Q: The target is a peptidase S24/S26A/S26B/S26C domain-containing protein from Acetobacter, and the starting binder is a 64-residue minibinder. What kind of protein is the target, and where on it does the binder sit?
Target sequence: MNQNRITDRLKTLRERAGYTIREFARDLGYGEKFSSYRMYETSYKKDVLPLPMVKSMVPLLNGRGDPPITANEVWNLAGVSMGEAGLVAKMTPQPTPAPAPPQPDTLPPAGSGRIAIPEYDVITSAGPGCVPVLCAPQDGLRPVEHWTLPRGYVAAFSETPDTLAIVRVAGDSMEPDYQSGDRVLVDTAHRIPSPPGVYVLWDGFGLVLKRLELIPGMEEPRRVRIMSINSAYSTHELTLDEISINGRVVGKWTWK
Starting binder sequence: MRYRLLVFELAEEIPNVPRYGVGIYKGKDNKLVKWYAYIDKKKVEKAEKKMEKKYKKLKKEESQ

Predicted complex (target, then binder):
């Protein structure tokens, strides 16, 4: 039996995609410390790569090389197959199903695997108060800035990176974890307060960060515990239909 | 030309994904010029100081 180690399989796919080790590590989010990536092509001992890491690789590798790398080849690095037995047996031709593979035609060269994420300033948008700002950019709400992150890095924590937005922290209710002036990365598609975590909601005056927890039960409307990290602030309970959740916080930037 | 030094942190740990990033951003569109990633929180402060020196150097070169 002659099987390649996972390290060799990874290296082969990266090289087939036309990536240098340094470029690939950069787009995965390792930056200047690409040696942390290199071990996965050399000394890594397990039979499969970590699933979050492979998620980072999919948008970077899929469609690249000759022959073009398939998403299934990339997922196989984590020991996952896209319905391997059922897919092979049940597959039907798809004469018009997909547009061209999304990445090669519309993306820059391999070394430019970055994604620009819009920042909004809700306070300057006097219009609709519940802030269609993060839900719908209609009616003139425009980003004030954009911030870039490595595309593969984002893929590790977001299935839908086009729904990410950035907002500025105001006030002290989430200190010490969030300071006024910090920026938070918000998954605007995630509007149910489960799992527990930090969310952005509209309070009638602006967007605020709160820790939310959906209270167990079968009642409708569901109840939500609303907490501030700063202990000077009270905990509240409201029903889900009494609050306007704009998204889940998945990361933050702090100024220096 | 405007440079900004920022520290990014994921809200939750993800196995084998760097939780922290020290980044230098350039210009009106905040293009990422340098990125230094860490899993270990204790090393973030040292990385910030290292990047701060690079940041100040970039600002000096721009003003000349």
């Amino acid at each position: 039996m002659n099987q390649n180690r996972i390290t060799d399989r990874l290296k082969t796919l990266r090289e087939r995609a036309g990536y240098t080790i340094r470029e690939f590590a950069r787009d995965l989010g390792y930056g200047e410390k690409f040696s942390s990536y290199r071990m996965y092509e050399t000394s890594y001992k397990k039979d499969v790569l970590p699933l979050p890491m492979v998620k980072s690789m999919v948008p970077l590798l899929n469609g690249r090389g000759d022959p073009p790398i398939t998403a299934n080849e990339v997922w196989n690095l984590a020991g996952v197959s896209m319905g391997e037995a059922g897919l092979v047996a049940k597959m039907t031709p798809q004469p018009t199903p997909a547009p061209a593979p999304p990445q090669p035609d519309t993306l820059p060269p391999a070394g430019s695997g970055r994604i620009a994420i819009p920042e909004y300033d809700v306070i300057t948008s006097a219009g609709p108060g519940c802030v269609p700002v993060l839900c719908a950019p209609q009616d003139g709400l425009r980003p004030v800035e954009h911030w870039t992150l490595p595309r593969g890095y984002v893929a590790a924590f977001s299935e839908t990176p086009d729904t990410l937005a950035i907002v500025r922290v105001a006030g002290d209710s989430m200190e010490p974890d969030y300071q006024s002036g910090d920026r938070v990365l918000v998954d605007t598609a995630h509007r149910i307060p489960s799992p527990p975590g930090v969310y952005v909601l509209w309070d009638g005056f602006g967007l605020v960060l709160k820790r939310l927890e959906l209270i167990p039960g079968m009642e409708e409307p569901r109840r939500v515990r609303i907490m501030s990290i700063n202990s000077a602030y009270s905990t509240h309970e409201l029903t889900l239909d009494e609050i306007s959740i704009n998204g889940r916080v998945v990361g933050k930037w702090t100024w220096k | 030309m405007r440079y900004r030094l920022l520290v990014f942190e994921l809200a939750e740990e993800i196995p084998n994904v760097p939780r922290y990033g020290v980044g230098i951003y350039k210009g009106k569109d905040n293009k990422l010029v340098k990125w230094y990633a860490y899993i270990d929180k204790k090393k973030v402060e040292k990385a910030e100081k290292k990047m701060e020196k690079k940041y100040k150097k970039l600002k000096k070169e721009e003003s000349q």

A: The S24/S26 families include LexA-type repressors and signal peptidases. The modelled site has three parts. Two target strands, around E145 to P150 and V250 to W255, offer backbone edges and the aromatics W147, W253 and W255. Beside them is a greasy patch with Y153 and F157, and beyond that a loop from G29 to K33. The binder lays its first strand (R4 to L10) along K252 to K256 and its third (K31 to Y38) near T148 and the G29 to K33 loop. Every structure and every binding effect discussed here is computed; none has been measured in a laboratory.

Q: First mutant: A11N+K31D+Y38R+S63A. In which direction does it push binding?

A: In the template, A11 follows strand 1, pairing backbone to backbone with the target's V250 and resting on it. K31 only grazes target T148, Y38 lies against target K33, and S63, far along the helix, touches nothing steadily. The predicted direction is upward, so all four changes join the template. N11 adds side-chain hydrogen bonds to target Y178 and to the backbone of target V249, which suits a polar residue. R38, though, now sits near K33, a like charge. The four came together, so none can claim the gain.

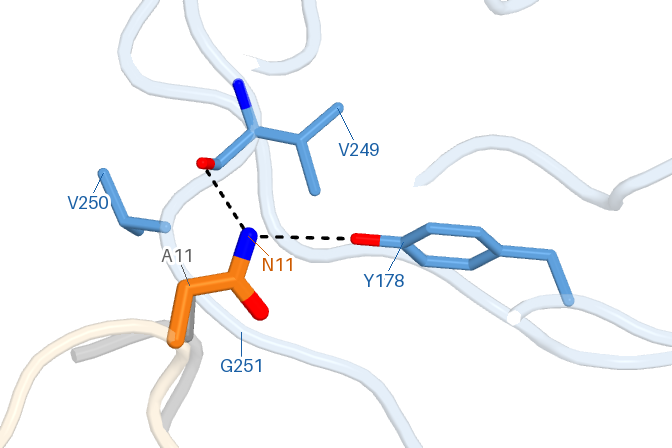
Close-up of A11N, with the old side chain in gray, the new one in orange and target residues Y178, V249, V250 and G251 in blue. Only one of the repeated predictions is pictured each time, with dashes for its possible hydrogen bonds; only those that persist from model to model count as bonds in the text.

Q: Take R2L+N30Q. If it went into the binder, would the complex with the target be more or less stable?

A: R2 forms a salt bridge with target E145. N30, in the loop before strand 3, bonds to E145 and to the backbone of target H146, rests on target W147, and uses its own backbone to bond target T148. The complex is predicted to be much less stable, and the template stays. L2 has no charge to offer E145, and Q30 keeps only the W147 contact. R4 also loses its salt bridge with E145. Lost polar contacts probably matter here, but the two changes can't be separated.

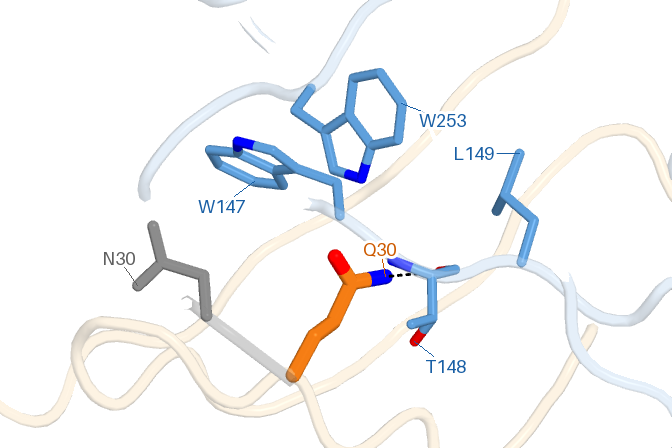
Close-up of N30Q, the old binder laid onto the new pose, with target residues W147, T148, L149 and W253.

Q: What does L5E+L6Y+V7N+L32E do to binding?

A: L5 and V7 pair through their backbones with target K256 and T254, and both side chains lie on K256. Between them, L6 covers target W147, W253 and T254. On strand 3, L32 rests on target P150 while its backbone bonds R114 and T148. The mutant is predicted to weaken binding severely, and it is dropped. The model finds no pose it can trust, so there are no new contacts to read. Putting polar or charged groups at three greasy positions is a plausible cause, though nothing here singles one out.

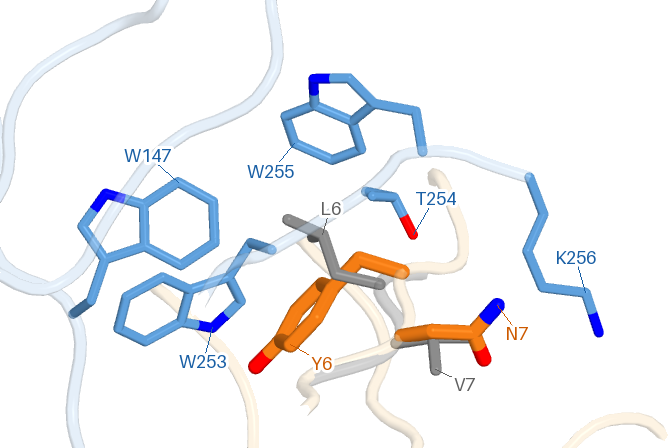
Close-up of L6Y and V7N, with target residues W147, W253, T254, W255 and K256.

Q: L32Y alone: how does it alter the way the binder recognises the target?

A: L32 has the role just described, on P150 with backbone bonds to R114 and T148. Recognition is predicted to worsen greatly, so L32 stays. Y32 keeps those bonds and even touches more of the target, adding R114, T148 and L149. Yet R2 and R4 both lose their salt bridges with target E145. Tyrosine is bulkier than leucine, so it may fit only at its neighbours' expense.

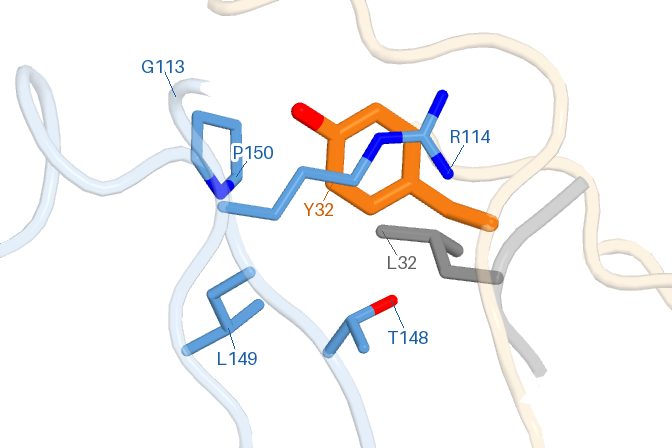
Close-up of L32Y, with target residues G113, R114, T148, L149 and P150.

Q: And E9D, what's it likely to do to binding?

A: E9, on strand 1, pairs backbone to backbone with target K252 and lays its side chain on it. The change is likely to diminish binding, by a large predicted margin, and is not kept. D9 holds the backbone pairing but loses the side-chain contact. Aspartate has the same charge on a shorter side chain, which may be why. Nearby, F8 leaves target L149 and L10 leaves target Y153. Even so, the contacts hardly account for so big a drop.

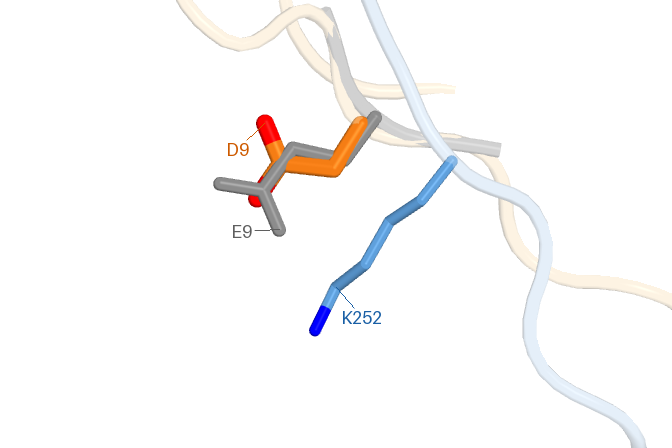
Close-up of E9D, with target residue K252.

Q: Should L5E+L32Y be considered a gain-of-binding variant?

A: L5 pairs with target K256 and lies on it; L32 rests on target P150. No, the mutant is predicted to lose binding, and by a lot, so the template is unchanged. E5 keeps the backbone pairing but not the side-chain contact. Y32 again spreads over R114, T148, L149 and P150, and the salt bridges from R2 and R4 to target E145 are gone again. L32Y alone already costs a great deal, so this mutant says little about L5E.

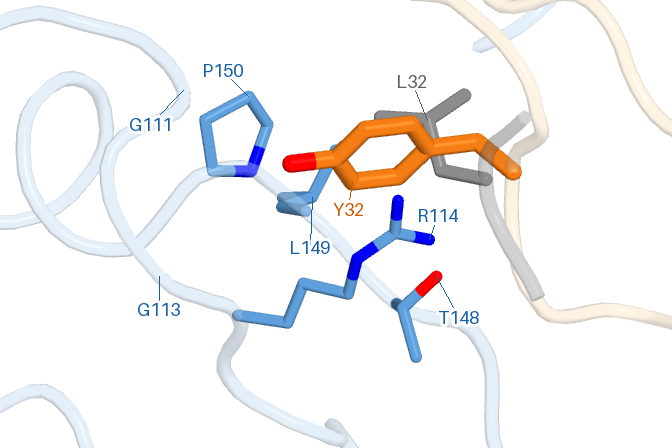
Close-up of L32Y in the L5E+L32Y mutant, with target residues G111, G113, R114, T148, L149 and P150.

Q: In which direction does G21I push binding?

A: G21 is on strand 2 and has no steady contact with the target. The prediction is upward, and I21 enters the template. The new side chain reaches target Y153, and a greasy isoleucine against an aromatic ring is a sensible match where glycine offered nothing. Some strand 1 contacts thin out, including L5 on target K256, but the prediction still favors the change. As a single change, it owns its gain.

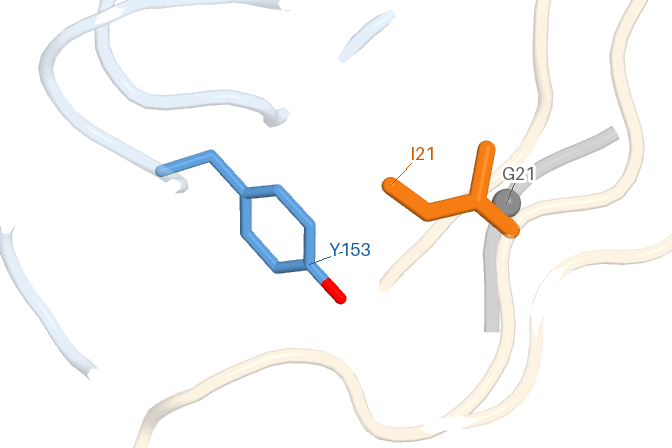
Close-up of G21I, with target residue Y153.

Q: If N11A went in, undoing one of the earlier changes, would the complex be more or less stable?

A: N11 bonds through its side chain to target Y178 and to the backbone of target V249, and pairs through its own backbone with target V250. The predicted complex is about equally stable, so N11 simply stays. A11 loses both side-chain bonds but keeps the backbone pairing and the contact with V250. Those extra polar bonds therefore seem to add little, and A11N probably wasn't what lifted the first mutant.

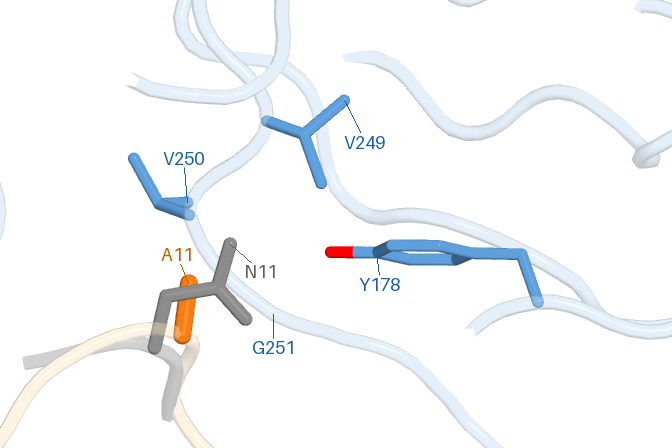
Close-up of N11A, with target residues Y178, V249, V250 and G251.

Q: What does K34D do to binding?

A: K34, on strand 3, just grazes target E32. The change is predicted to weaken binding, and K34 is retained. D34 has no steady contact, and the whole pose shifts: I14 comes off target P52 and N16 off target P50. A likely reason is charge, since lysine is opposite to E32 and aspartate is like it.

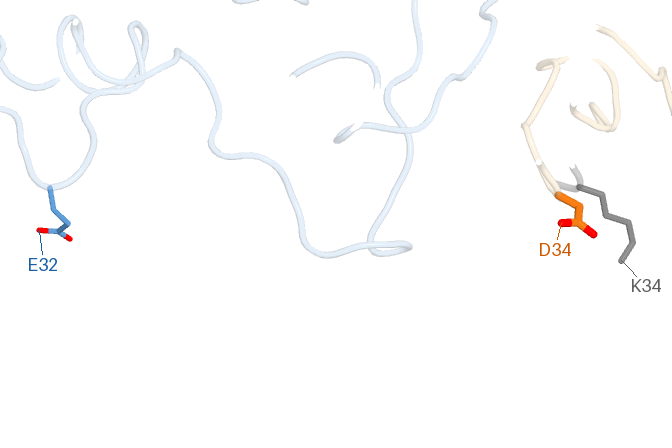
Close-up of K34D, with target residue E32.

Q: How does F8N+R38H alter the way the binder recognises the target?

A: F8 is buried among target Y153, L185, G251, K252 and W253, while R38 rests on target Y30. Recognition is predicted to worsen greatly, and neither change is kept. N8 bonds to the backbone of K252 and still touches W253, but it abandons Y153, L185 and G251. H38 touches nothing steadily. Swapping a large aromatic for a small polar residue in a greasy pocket probably hurts, though R38H may share the blame.

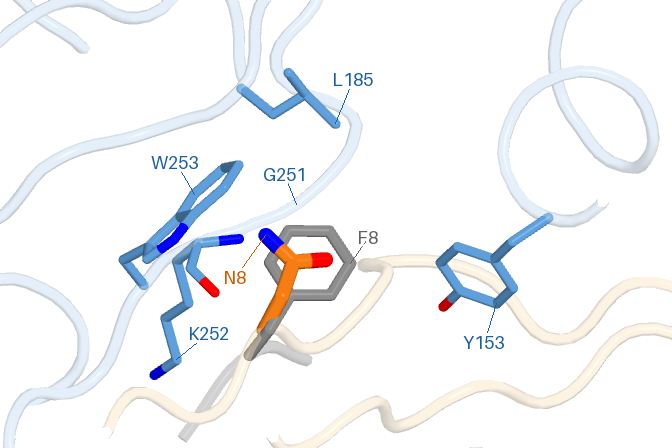
Close-up of F8N, with target residues Y153, L185, G251, K252 and W253.

Q: What's L5F+N16G likely to do to binding?

A: In the current template L5 only skims target W255. N16, in the loop after strand 1, bonds to target Y40 and lies on target P50. The mutant is likely to enhance binding, by a plain predicted step, and both changes are carried forward. F5 pairs backbone to backbone with target K256 and covers it, helped perhaps by its larger side chain. G16 gives up Y40 and P50 for a backbone bond to target Y30. Which change matters more is unresolved.

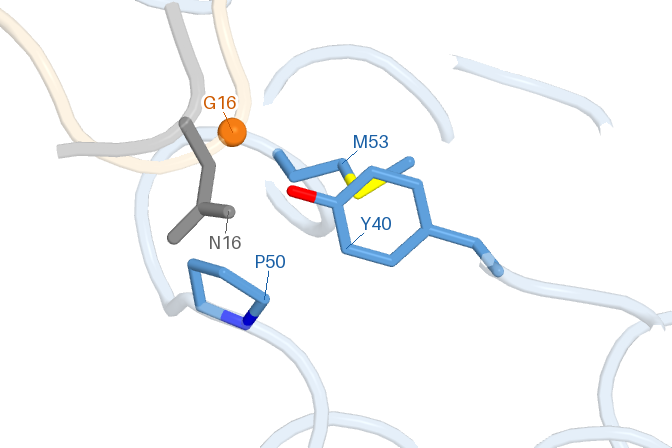
Close-up of N16G, with target residues Y40, P50 and M53.

Q: Should F8L+E9K+K28A+W35F be considered a gain-of-binding variant?

A: F8 fills its pocket and E9 pairs with target K252, as before. K28 grazes target E145. W35, on strand 3, spreads over target R26, G29, Y30, G31, R114 and P150, bonds to the backbone of G29 and pairs with E32. No, the mutant is predicted to lose binding, and the template stands. L8 no longer reaches Y153, L185 or G251. K9 brings a like charge towards K252, and F35 loses the G29 bond and R114. The smaller side chains at 8 and 35 may both cost something, but the mix hides their shares.

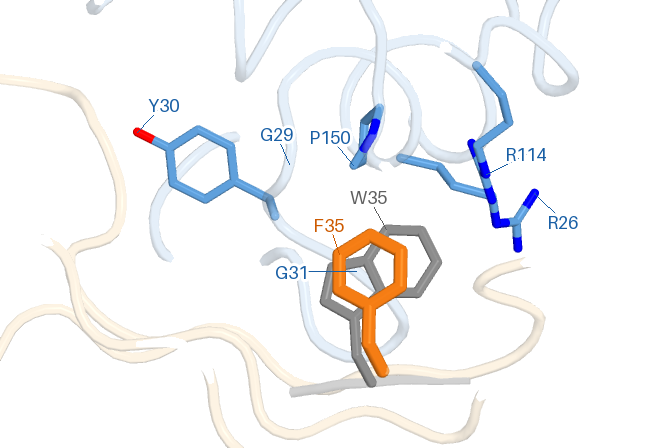
Close-up of W35F, with target residues R26, G29, Y30, G31, R114 and P150.

Q: In which direction does D29N+D31E push binding?

A: D29 skims target H146, W147 and T148. D31 makes a salt bridge with target R114 and bonds to T148. The prediction is that binding stays put, so the template keeps both aspartates. N29 skims the same residues, while E31 merely grazes R114 and T148. Losing that salt bridge on paper without a penalty is something the contacts don't explain.

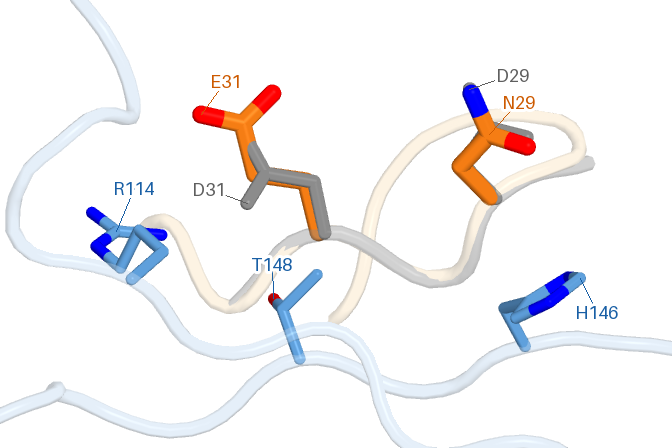
Close-up of D29N and D31E, with target residues R114, H146 and T148.

Q: With W35E, would the complex be more or less stable?

A: W35 still has its broad contact with target R26 to G31, R114 and P150. The complex is predicted to be less stable, and W35 remains. E35 gains a salt bridge with R114 but gives up everything else, including the pairing with target E32, and D31 loses its own bridge to R114. One charge pair probably can't replace a large aromatic surface.

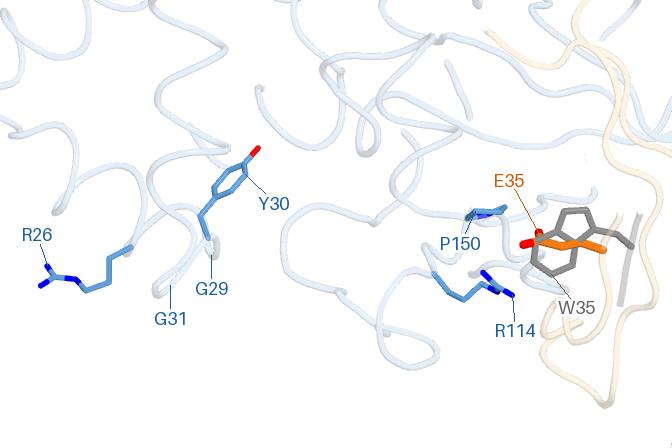
Close-up of W35E, with target residues R26, G29, Y30, G31, R114 and P150.

Q: What does L6R+E9R+L32I+K34E do to binding?

A: L6 covers target W147, W253, T254 and W255; E9 pairs with target K252; L32 rests on target P150; K34 lies against target E32. The mutant is predicted to weaken binding, and all four changes are discarded. R6 still touches the three tryptophans, I32 trades P150 for R114, and F5 loses its pairing with target K256. R9 beside K252 and E34 beside E32 each set like charges together, a likely but unproven cost.

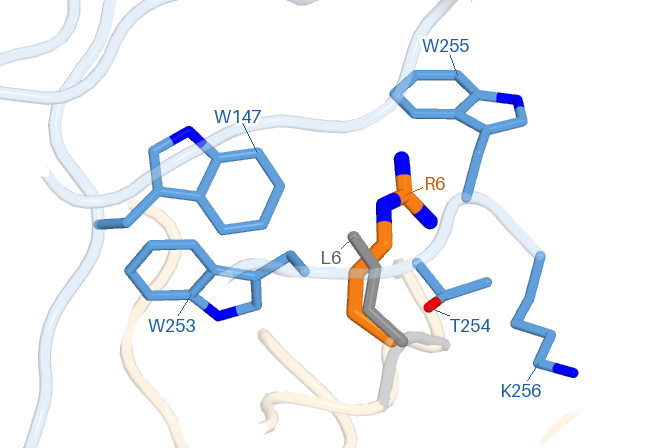
Close-up of L6R, with target residues W147, W253, T254, W255 and K256.

Q: How does N11A+D29N alter the way the binder recognises the target?

A: N11 bonds to target Y178 and the V249 backbone, and D29 skims target H146, W147 and T148. Recognition is predicted to be unchanged, and the template isn't replaced. A11 keeps the V250 pairing, and N29 skims the same three residues. Neither side chain seems to carry much of the predicted binding.

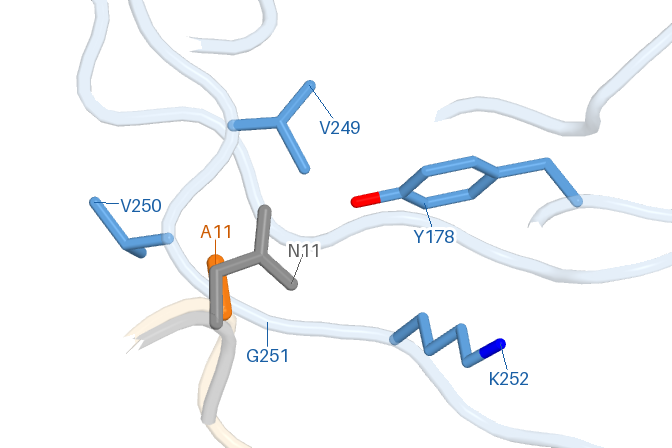
Close-up of N11A, with target residues Y178, V249, V250, G251 and K252.

Q: What's F8L+E9P likely to do to binding?

A: F8 sits among target Y153, L185, G251, K252 and W253, next to E9 and its pairing with K252. The mutant is likely to diminish binding, with a large predicted loss, so both residues stay. L8 misses Y153, P9 keeps a backbone bond to K252, and R4 loses its salt bridge with target E145. Leucine is smaller and not aromatic, which may leave the pocket underfilled, but proline's share is unknown.

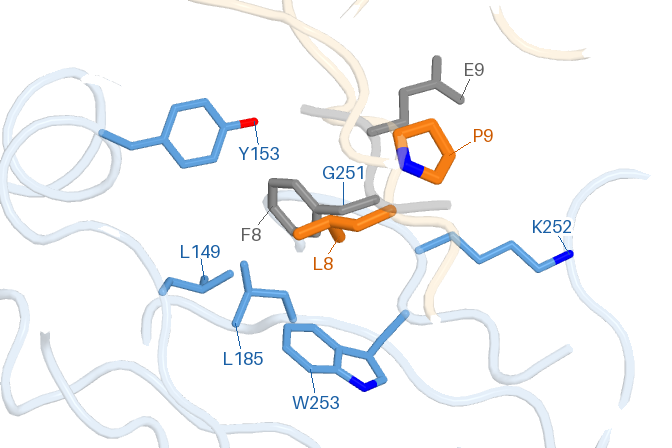
Close-up of F8L and E9P, with target residues L149, Y153, L185, G251, K252 and W253.

Q: Should N11E be considered a gain-of-binding variant?

A: N11 has the same bonds to target Y178, V249 and V250. No, binding is predicted to be neutral, and N11 stays. E11 keeps the Y178 bond and the V250 pairing, losing only the bond to the V249 backbone. Alanine, asparagine and glutamate all do about equally well here, so the side chain seems to matter little.

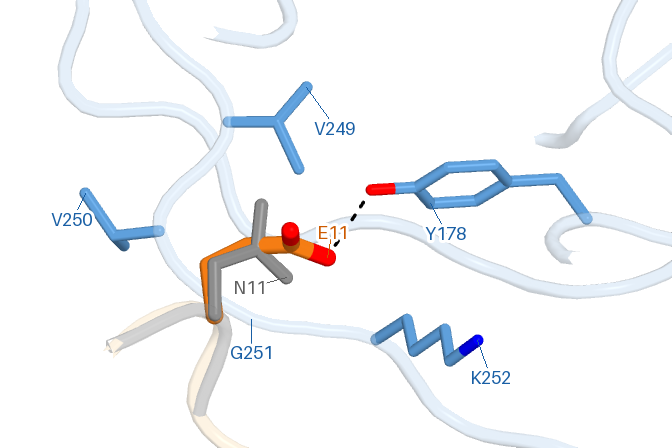
Close-up of N11E, with target residues Y178, V249, V250, G251 and K252.

Q: That was the last mutant. Which design comes out best?

A: The template as it now stands: the start plus L5F, A11N, N16G, G21I, K31D, Y38R and S63A. It is predicted to bind far better than the start, with a confident modelled interface, though whether it binds in reality is unknown.
Final binder sequence: MRYRFLVFELNEEIPGVPRYIVGIYKGKDNDLVKWYARIDKKKVEKAEKKMEKKYKKLKKEEAQ

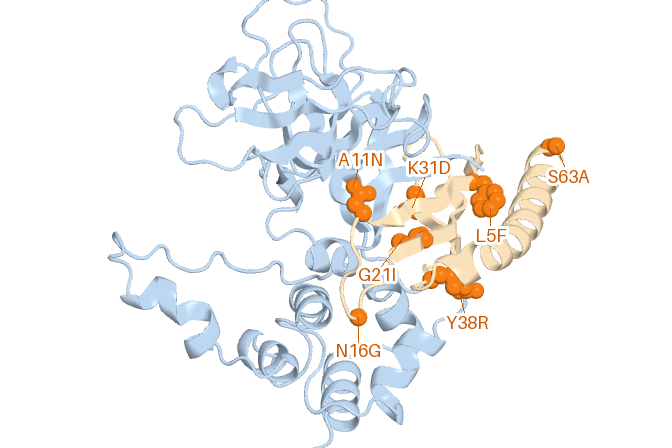
The whole final complex, target in pale blue and binder in pale orange, with side chains that differ from the start as orange spheres.

Q: So what does this target want from a binder?

A: The predictions favor a greasy first strand whose backbone pairs with target K252, T254 and K256. Position 8 wants a large aromatic for the Y153 and W253 pocket, and 6 a greasy side chain over the tryptophans, though the replacements there were only tried in company. F5 looks good alongside G16. E9 deserves protection: even aspartate is costly alone, and lysine, arginine and proline appear only in losing mixtures.

On strand 3, keep L32, since tyrosine alone is costly, and keep W35, whose broad surface a glutamate can't replace. Position 34 favors a positive charge facing target E32. I21 is a clear single gain against Y153. R2, R4 and N30 all engage target E145, and losing those contacts accompanies several of the big drops. Position 11 is forgiving, and D29 and D31 tolerate close relatives.

What to avoid, then, is polar groups in the greasy pockets, extra bulk at 32, and like charges beside E32 or K252. A new contact is no guarantee either: Y32 and E35 both gain some, and both are predicted to bind worse.